Designing a minibinder against a Ramlibacter tRNA-binding arm domain

The target is a Ramlibacter protein containing a valyl-tRNA synthetase tRNA-binding arm domain, and the sequence used may be only part of it. Its site runs along helices and a connecting loop, mixing hydrophobic side chains with polar and charged ones.

Target sequence: MSQVPSHPAIEQARSKTDQVQRDLEVASAELGLTHGALERELPPDVKQGDVAWALHQNKVLERKVQQAAEELEEVTELLEQVKGDGA

The starting binder has 66 residues and forms two helices.

Starting sequence: SNPSEAISKTAAILAKILETLEKIIKIIKNLIKEDPKYKDKLKEILKKYENVFNKLSDAYDTLAAQ

Predicted structure:
Amino acid sequence: MSQVPSHPAIEQARSKTDQVQRDLEVASAELGLTHGALERELPPDVKQGDVAWALHQNKVLERKVQQAAEELEEVTELLEQVKGDGA
Amino acid sequence: SNPSEAISKTAAILAKILETLEKIIKIIKNLIKEDPKYKDKLKEILKKYENVFNKLSDAYDTLAAQ
């Protein structure tokens, strides 16, 4: 006999948060690959001004996206604790 | 921190990331217009940036809906 769900909204939030975390990890990896492609495909004389700024920002964004994924990992753990404590 | 506060904070971070990514995309589009020598390779790179933008935008929408 299943317990009456006290946490269906919590489980939905946990599941969606976990999916977003995974999507952010993929996006961070994709930014890393795109940065490498841009660095490899362009000569030094093109990698100045706005293009140099974009390359730098790509590395900054990689880190920010990874940090957001780490924050959501903590959220998932908190939601698991709330669900487990609901007895 | 509590889950609601952390979710709101993460959504705010994504909004800033999307703003910066949009600027990168504009820079690459301008480079394609100015230097057709690299056009095919830069279009492939641009598609990857646009895919990331869409993925992060969907993530933002999901978090904001919570």

All structures and binding effects described here are inferred by computation, not observed in experiments. Each trial mutates the current lead, initially the starting design, and is compared with it.

1. Is the Q66K variant predicted to bind better than the current lead, worse, or the same? Far worse. Gln66, at the binder's tail, only grazes the target's Ala13, Lys16 and Thr17, and with lysine there the complex cannot be modelled reliably. Repulsion from the target's Lys16 is a possible cause.

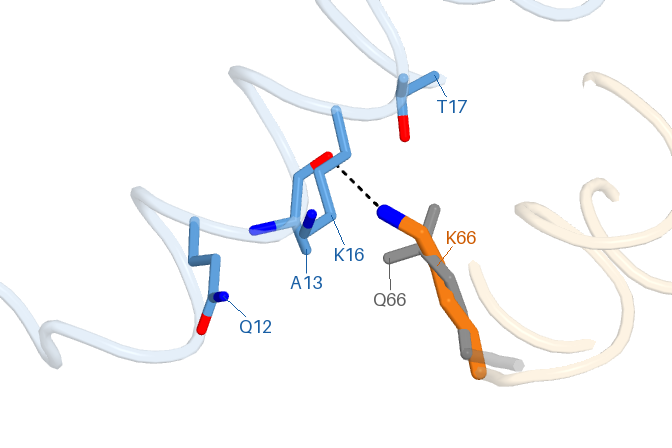
Q66K near the target's Ala13, Lys16 and Thr17, with the old side chain gray, the new one orange and target residues blue. Throughout, dashed lines are the polar contacts of just the one model drawn; some don't hold up in repeat predictions, and the text doesn't count them.

2. Does I24V raise, lower or preserve predicted binding? It lowers it sharply. Ile24, in the binder's first helix, rests against the target's Ala54 and Gln57, whereas valine, a carbon shorter, keeps only Ala54. Elsewhere, binder Leu31 and Ala59 gain contacts while binder Lys55 loses the target's Ala27. The lost reach to Gln57 may matter more than those gains.

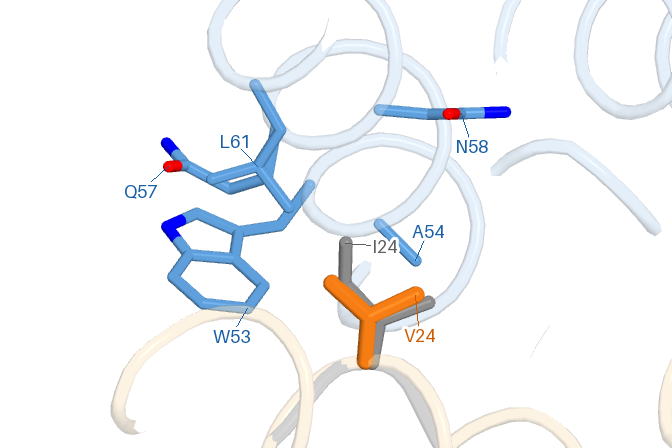
I24V beside the target's Ala54 and Gln57.

3. Does P3A do anything to predicted binding at all? Yes, it weakens it greatly. Pro3, at the start of the binder's first helix, touches the target's Leu79, and so does alanine. The contacts do not explain the drop, though proline's rigid ring may help set the end of the helix.

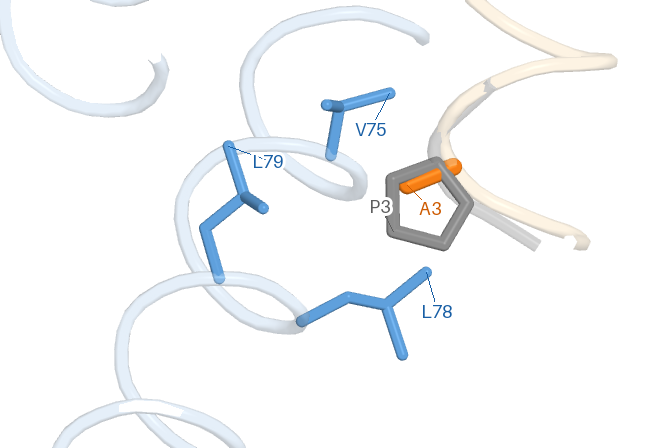
P3A near the target's Val75, Leu78 and Leu79.

4. Could T10F give the binder a tighter hold in the model? No, a far looser one. Thr10, in the binder's first helix, sits against the target's Leu72, and the phenylalanine variant has no dependable placement. A leucine neighbour should welcome a hydrophobic partner, so the ring's size or shape is the likelier trouble.

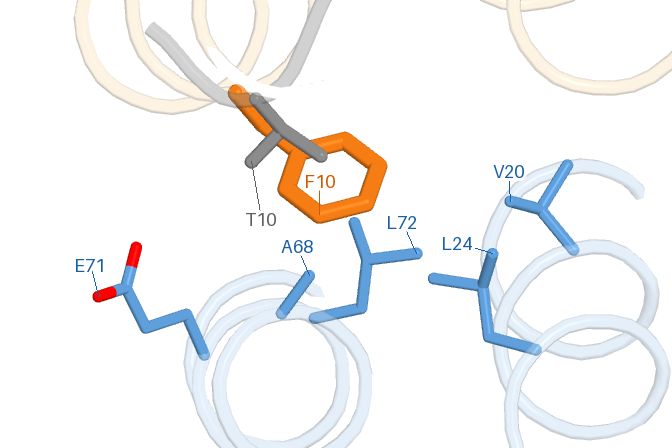
T10F beside the target's Ala68, Glu71 and Leu72.

5. With I24L and Q66M together, is predicted binding better, worse or the same? Much worse. Binder Ile24 meets the target's Ala54 and Gln57, while binder Gln66 brushes Ala13, Lys16 and Thr17. The variant's position on the target is uncertain. Leucine branches differently from isoleucine and may fit poorly, but its effect cannot be separated from methionine's.

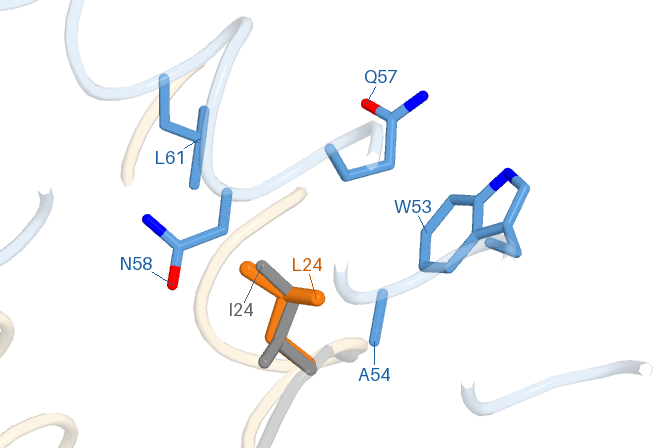
I24L beside the target's Ala54, Gln57 and Asn58.

6. Is T20N expected to raise, lower or preserve binding? To lower it, by a wide margin. Thr20, in the binder's first helix, lies against the target's Gln57 and Leu61, and asparagine yields no trustworthy complex. Trading threonine's methyl and hydroxyl for a polar amide may leave Leu61 without a suitable partner.

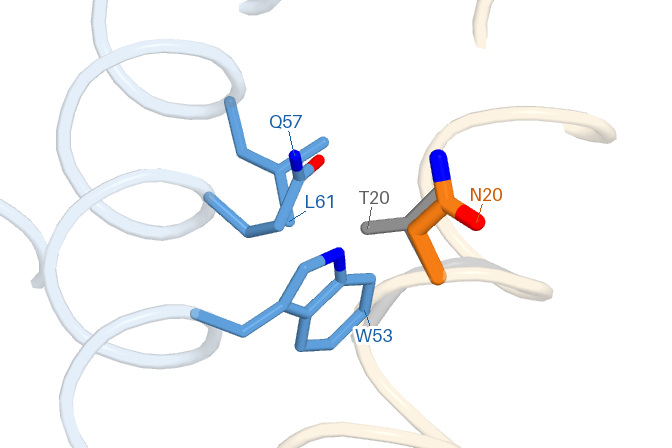
T20N next to the target's Gln57 and Leu61.

7. Does K23E make any difference to modelled binding? Yes, it weakens it severely. Lys23, in the binder's first helix, leans on the target's Trp53, and with glutamate no convincing arrangement emerges. Lysine's long chain and positive charge both suit an aromatic face, and the shorter, negative glutamate presumably serves it less well.

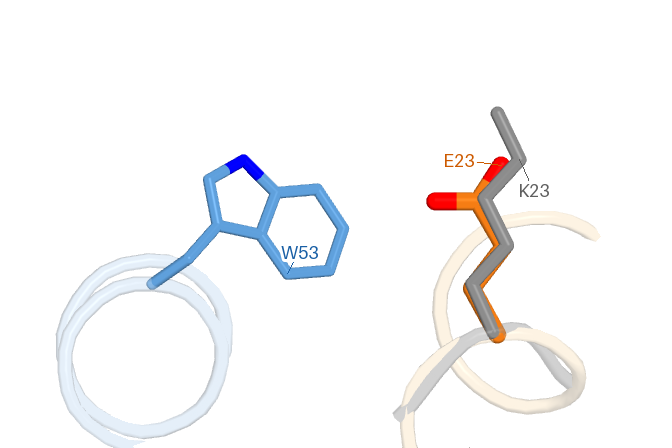
K23E by the target's Trp53, with the variant laid onto the earlier design's pose.

8. Could K41E tighten the predicted hold on the target? No, it loosens it drastically. The binder's Lys41, in its second helix, contacts the target's Glu41, and the variant cannot be placed with confidence. No salt bridge is seen for the lysine, but reversing its charge would put two acids side by side, which probably repel.

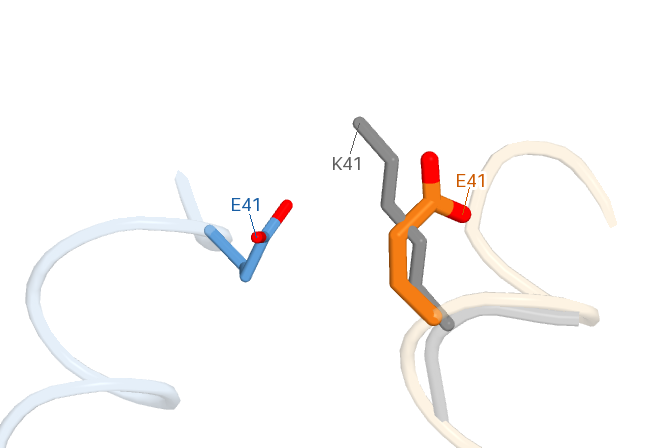
K41E opposite the target's Glu41.

9. Do T20I and Y49L leave predicted binding better, worse or the same? Far worse. Binder Thr20 touches the target's Gln57 and Leu61. Tyr49, in the binder's second helix, lies against the target's Leu31, Thr34 and Asn58, hydrogen-bonding to the last. Leucine cannot make that bond, but with both mutations present and no reliable complex, the cause stays open.

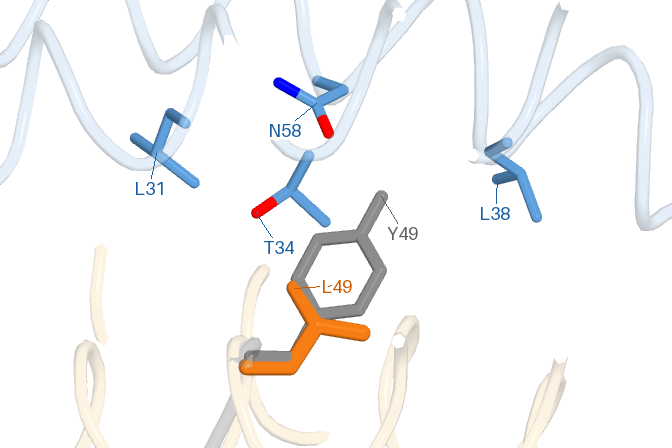
Y49L near the target's Leu31, Thr34 and Asn58, with the variant laid onto the earlier design's pose.

10. Does K48Q raise, lower or preserve computed binding? It raises it. Lys48, in the binder's second helix, hardly reaches the target's Thr34, whereas glutamine settles against it and forms a hydrogen bond. An amide can donate to or accept from a hydroxyl, which plausibly explains the gain. K48Q is carried forward into the current lead.

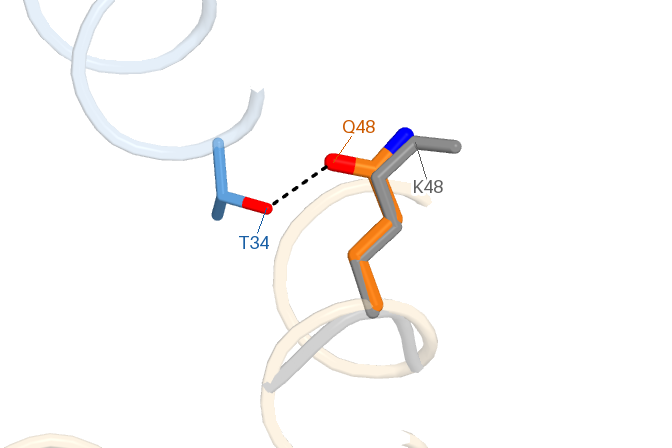
K48Q beside the target's Thr34.

11. Does L31F have any effect on predicted binding? Yes, it weakens it. The binder's Leu31, late in its first helix, touches the target's Val46, and phenylalanine adds the target's Leu42 and Val51. Wider contact would suggest a gain, so the contacts do not account for the result. The ring may crowd this region near the target's loop.

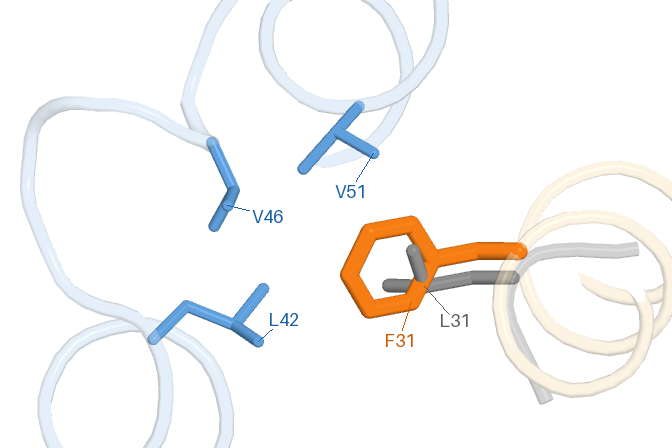
L31F among the target's Leu42, Val46 and Val51.

12. Could I24Y give a tighter hold in the prediction? No, a much looser one. Tyrosine replaces the binder isoleucine that fits against the target's Ala54 and Gln57, and no credible binding geometry results. The ring is probably too large. Since the smaller valine also fares badly, the position appears to need a close match in size and shape.

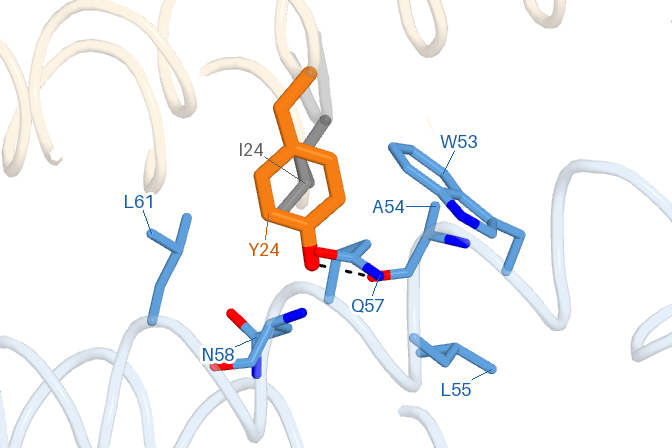
I24Y near the target's Trp53, Ala54, Gln57 and Asn58.

13. Is the I27Y variant modelled as a better, worse or equal binder? A far worse one. Ile27, in the binder's first helix, nestles among the target's Asp50, Val51, Trp53 and Ala54. With tyrosine, the model cannot settle on a complex. So enclosed a spot likely lacks room for a rigid ring and its hydroxyl.

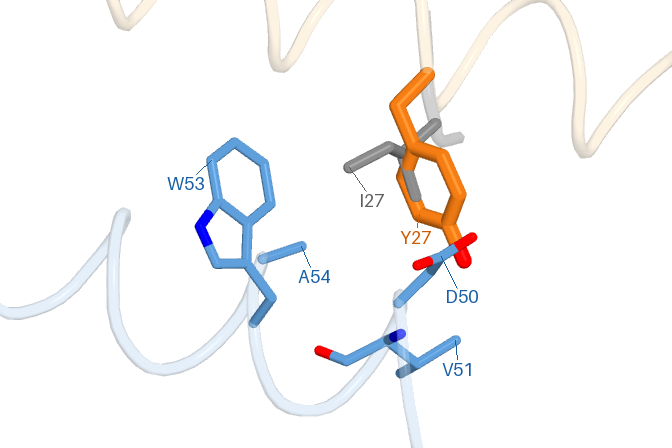
I27Y among the target's Asp50, Val51, Trp53 and Ala54.

14. Do V52I and A59S together raise, lower or preserve predicted binding? They raise it. In the binder's second helix, Val52 touches the target's Leu31, and the longer isoleucine also reaches Glu30. Binder Ala59 skims the target's Val20 and Leu24, and serine adds a faint contact with Asp23. Either change could contribute, and neither is tested alone. Both join the current lead.

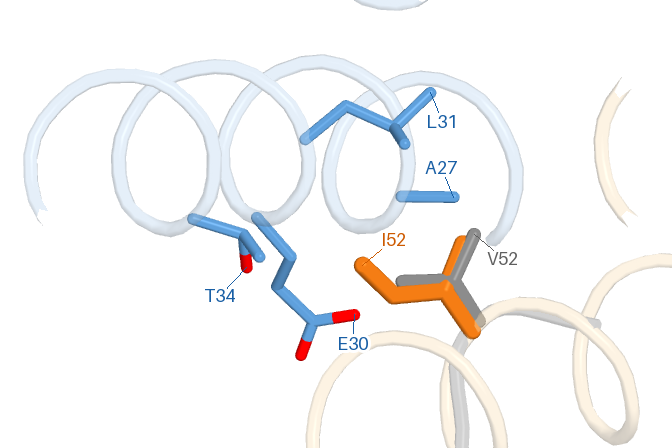
V52I next to the target's Glu30 and Leu31.

15. Does L56N change predicted binding at all? Yes, it weakens it greatly. Leu56, in the binder's second helix, fits against the target's Ala27 and Val65, while asparagine makes only glancing contact with these and Leu24. Those side chains offer an amide no hydrogen-bond partner, so the mutation probably sacrifices hydrophobic packing for nothing.

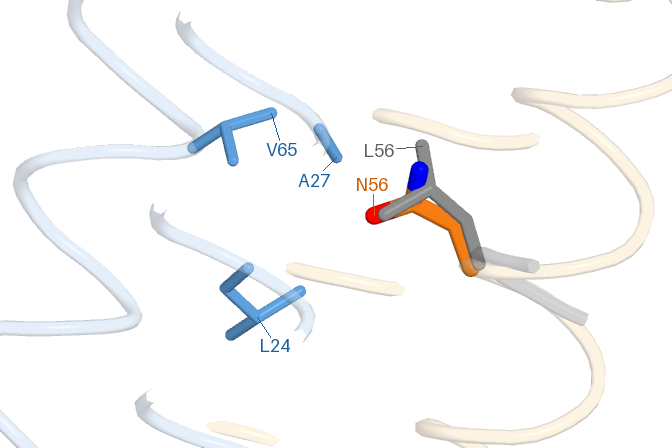
L56N facing the target's Leu24, Ala27 and Val65.

16. Could T10I give the binder a tighter predicted hold? Yes, a tighter one. Binder Thr10 meets the target's Leu72, and isoleucine keeps that contact while adding Glu71. Elsewhere, binder Ile7 gains the target's Thr17, and binder Gln66 closes on Lys16. Isoleucine retains threonine's branching near the backbone and adds hydrophobic surface, apparently without phenylalanine's awkward bulk. The current lead takes on T10I.

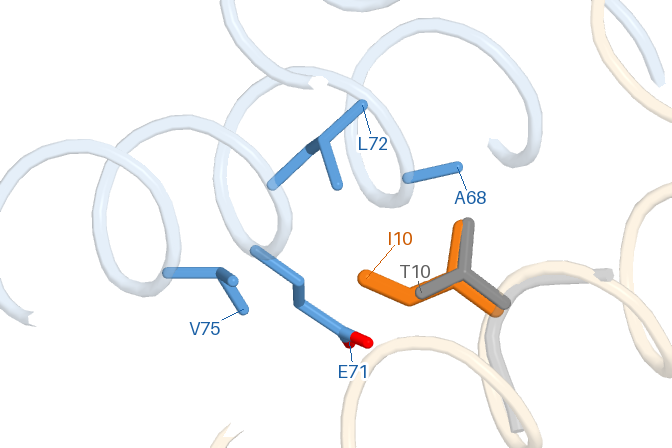
T10I beside the target's Glu71 and Leu72.

17. Applied to the current lead as it now stands, do T20I and Y49L make predicted binding better, worse or the same? Far worse. Binder Ile20 keeps threonine's contacts with the target's Gln57 and Leu61. Binder Leu49, however, retains only Thr34, losing tyrosine's contacts with Leu31, Leu38 and Asn58, hydrogen bond included. Other contacts shift too: binder Gln48 loses its bond to Thr34, while binder Lys55 gains a salt bridge to Glu30. The losses make Y49L the likelier cause, though it is never isolated.

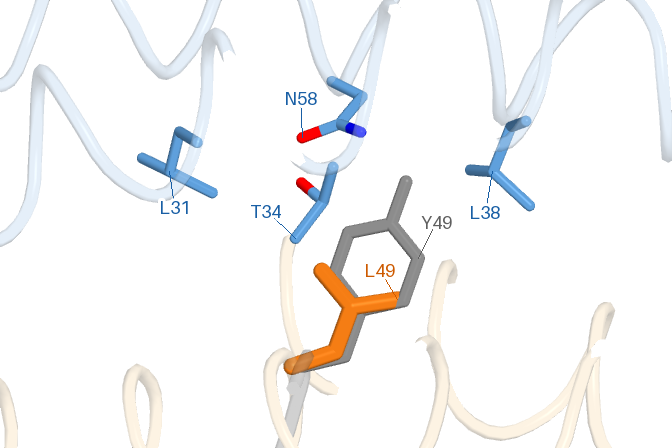
Y49L among the target's Leu31, Thr34, Leu38 and Asn58.

18. Are I24T and L63P expected to raise, lower or preserve binding? To lower it steeply. Binder Ile24 adjoins the target's Ala54 and Gln57, and Leu63, late in the binder's second helix, contacts Val20 and Leu72. The variant has no reliable bound structure. Threonine is smaller and more polar than isoleucine, and proline tends to break helices, so either could be responsible.

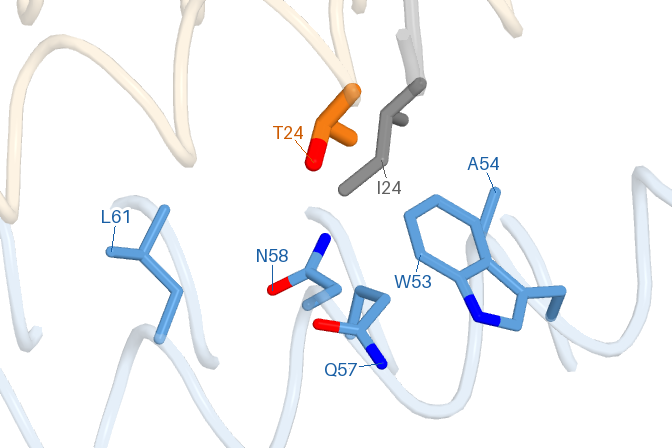
I24T beside the target's Ala54 and Gln57.

The best design overall is the one from trial 16, carrying T10I, K48Q, V52I and A59S. It is predicted to bind far better than the starting design, and its interface is modelled with confidence.

Final sequence: SNPSEAISKIAAILAKILETLEKIIKIIKNLIKEDPKYKDKLKEILKQYENIFNKLSDSYDTLAAQ

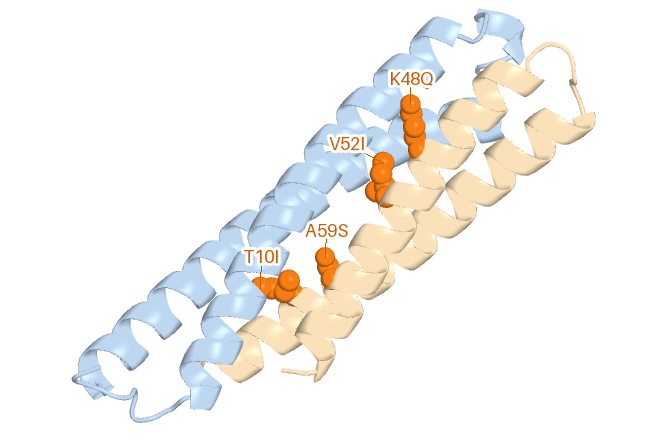
The whole final complex, with the target pale blue, the binder pale orange and the side chains that differ from the start as orange spheres.

For this target, the predictions favor closely fitted aliphatic side chains along both binder helices. They favor isoleucine at binder position 10 against the target's Glu71 and Leu72, at 24 against Ala54 and Gln57, and at 27 between Val51 and Trp53. Leucine suits position 31 near Val46 and position 56 against Ala27 and Val65. Isoleucine at 52 and serine at 59 are supported only as a pair.

Among the binder's polar residues, the predictions favor Gln48 bonding to the target's Thr34 and, less certainly, Tyr49 bonding to Asn58. They also favor keeping the binder's Lys23 by Trp53 and its Lys41 by Glu41, along with its Pro3, Thr20 and Gln66. They weigh against the aromatic rings tried at binder positions 10, 24, 27 and 31, a shorter side chain at 24, asparagine at 20 or 56, glutamate at 23 or 41, and lysine at 66.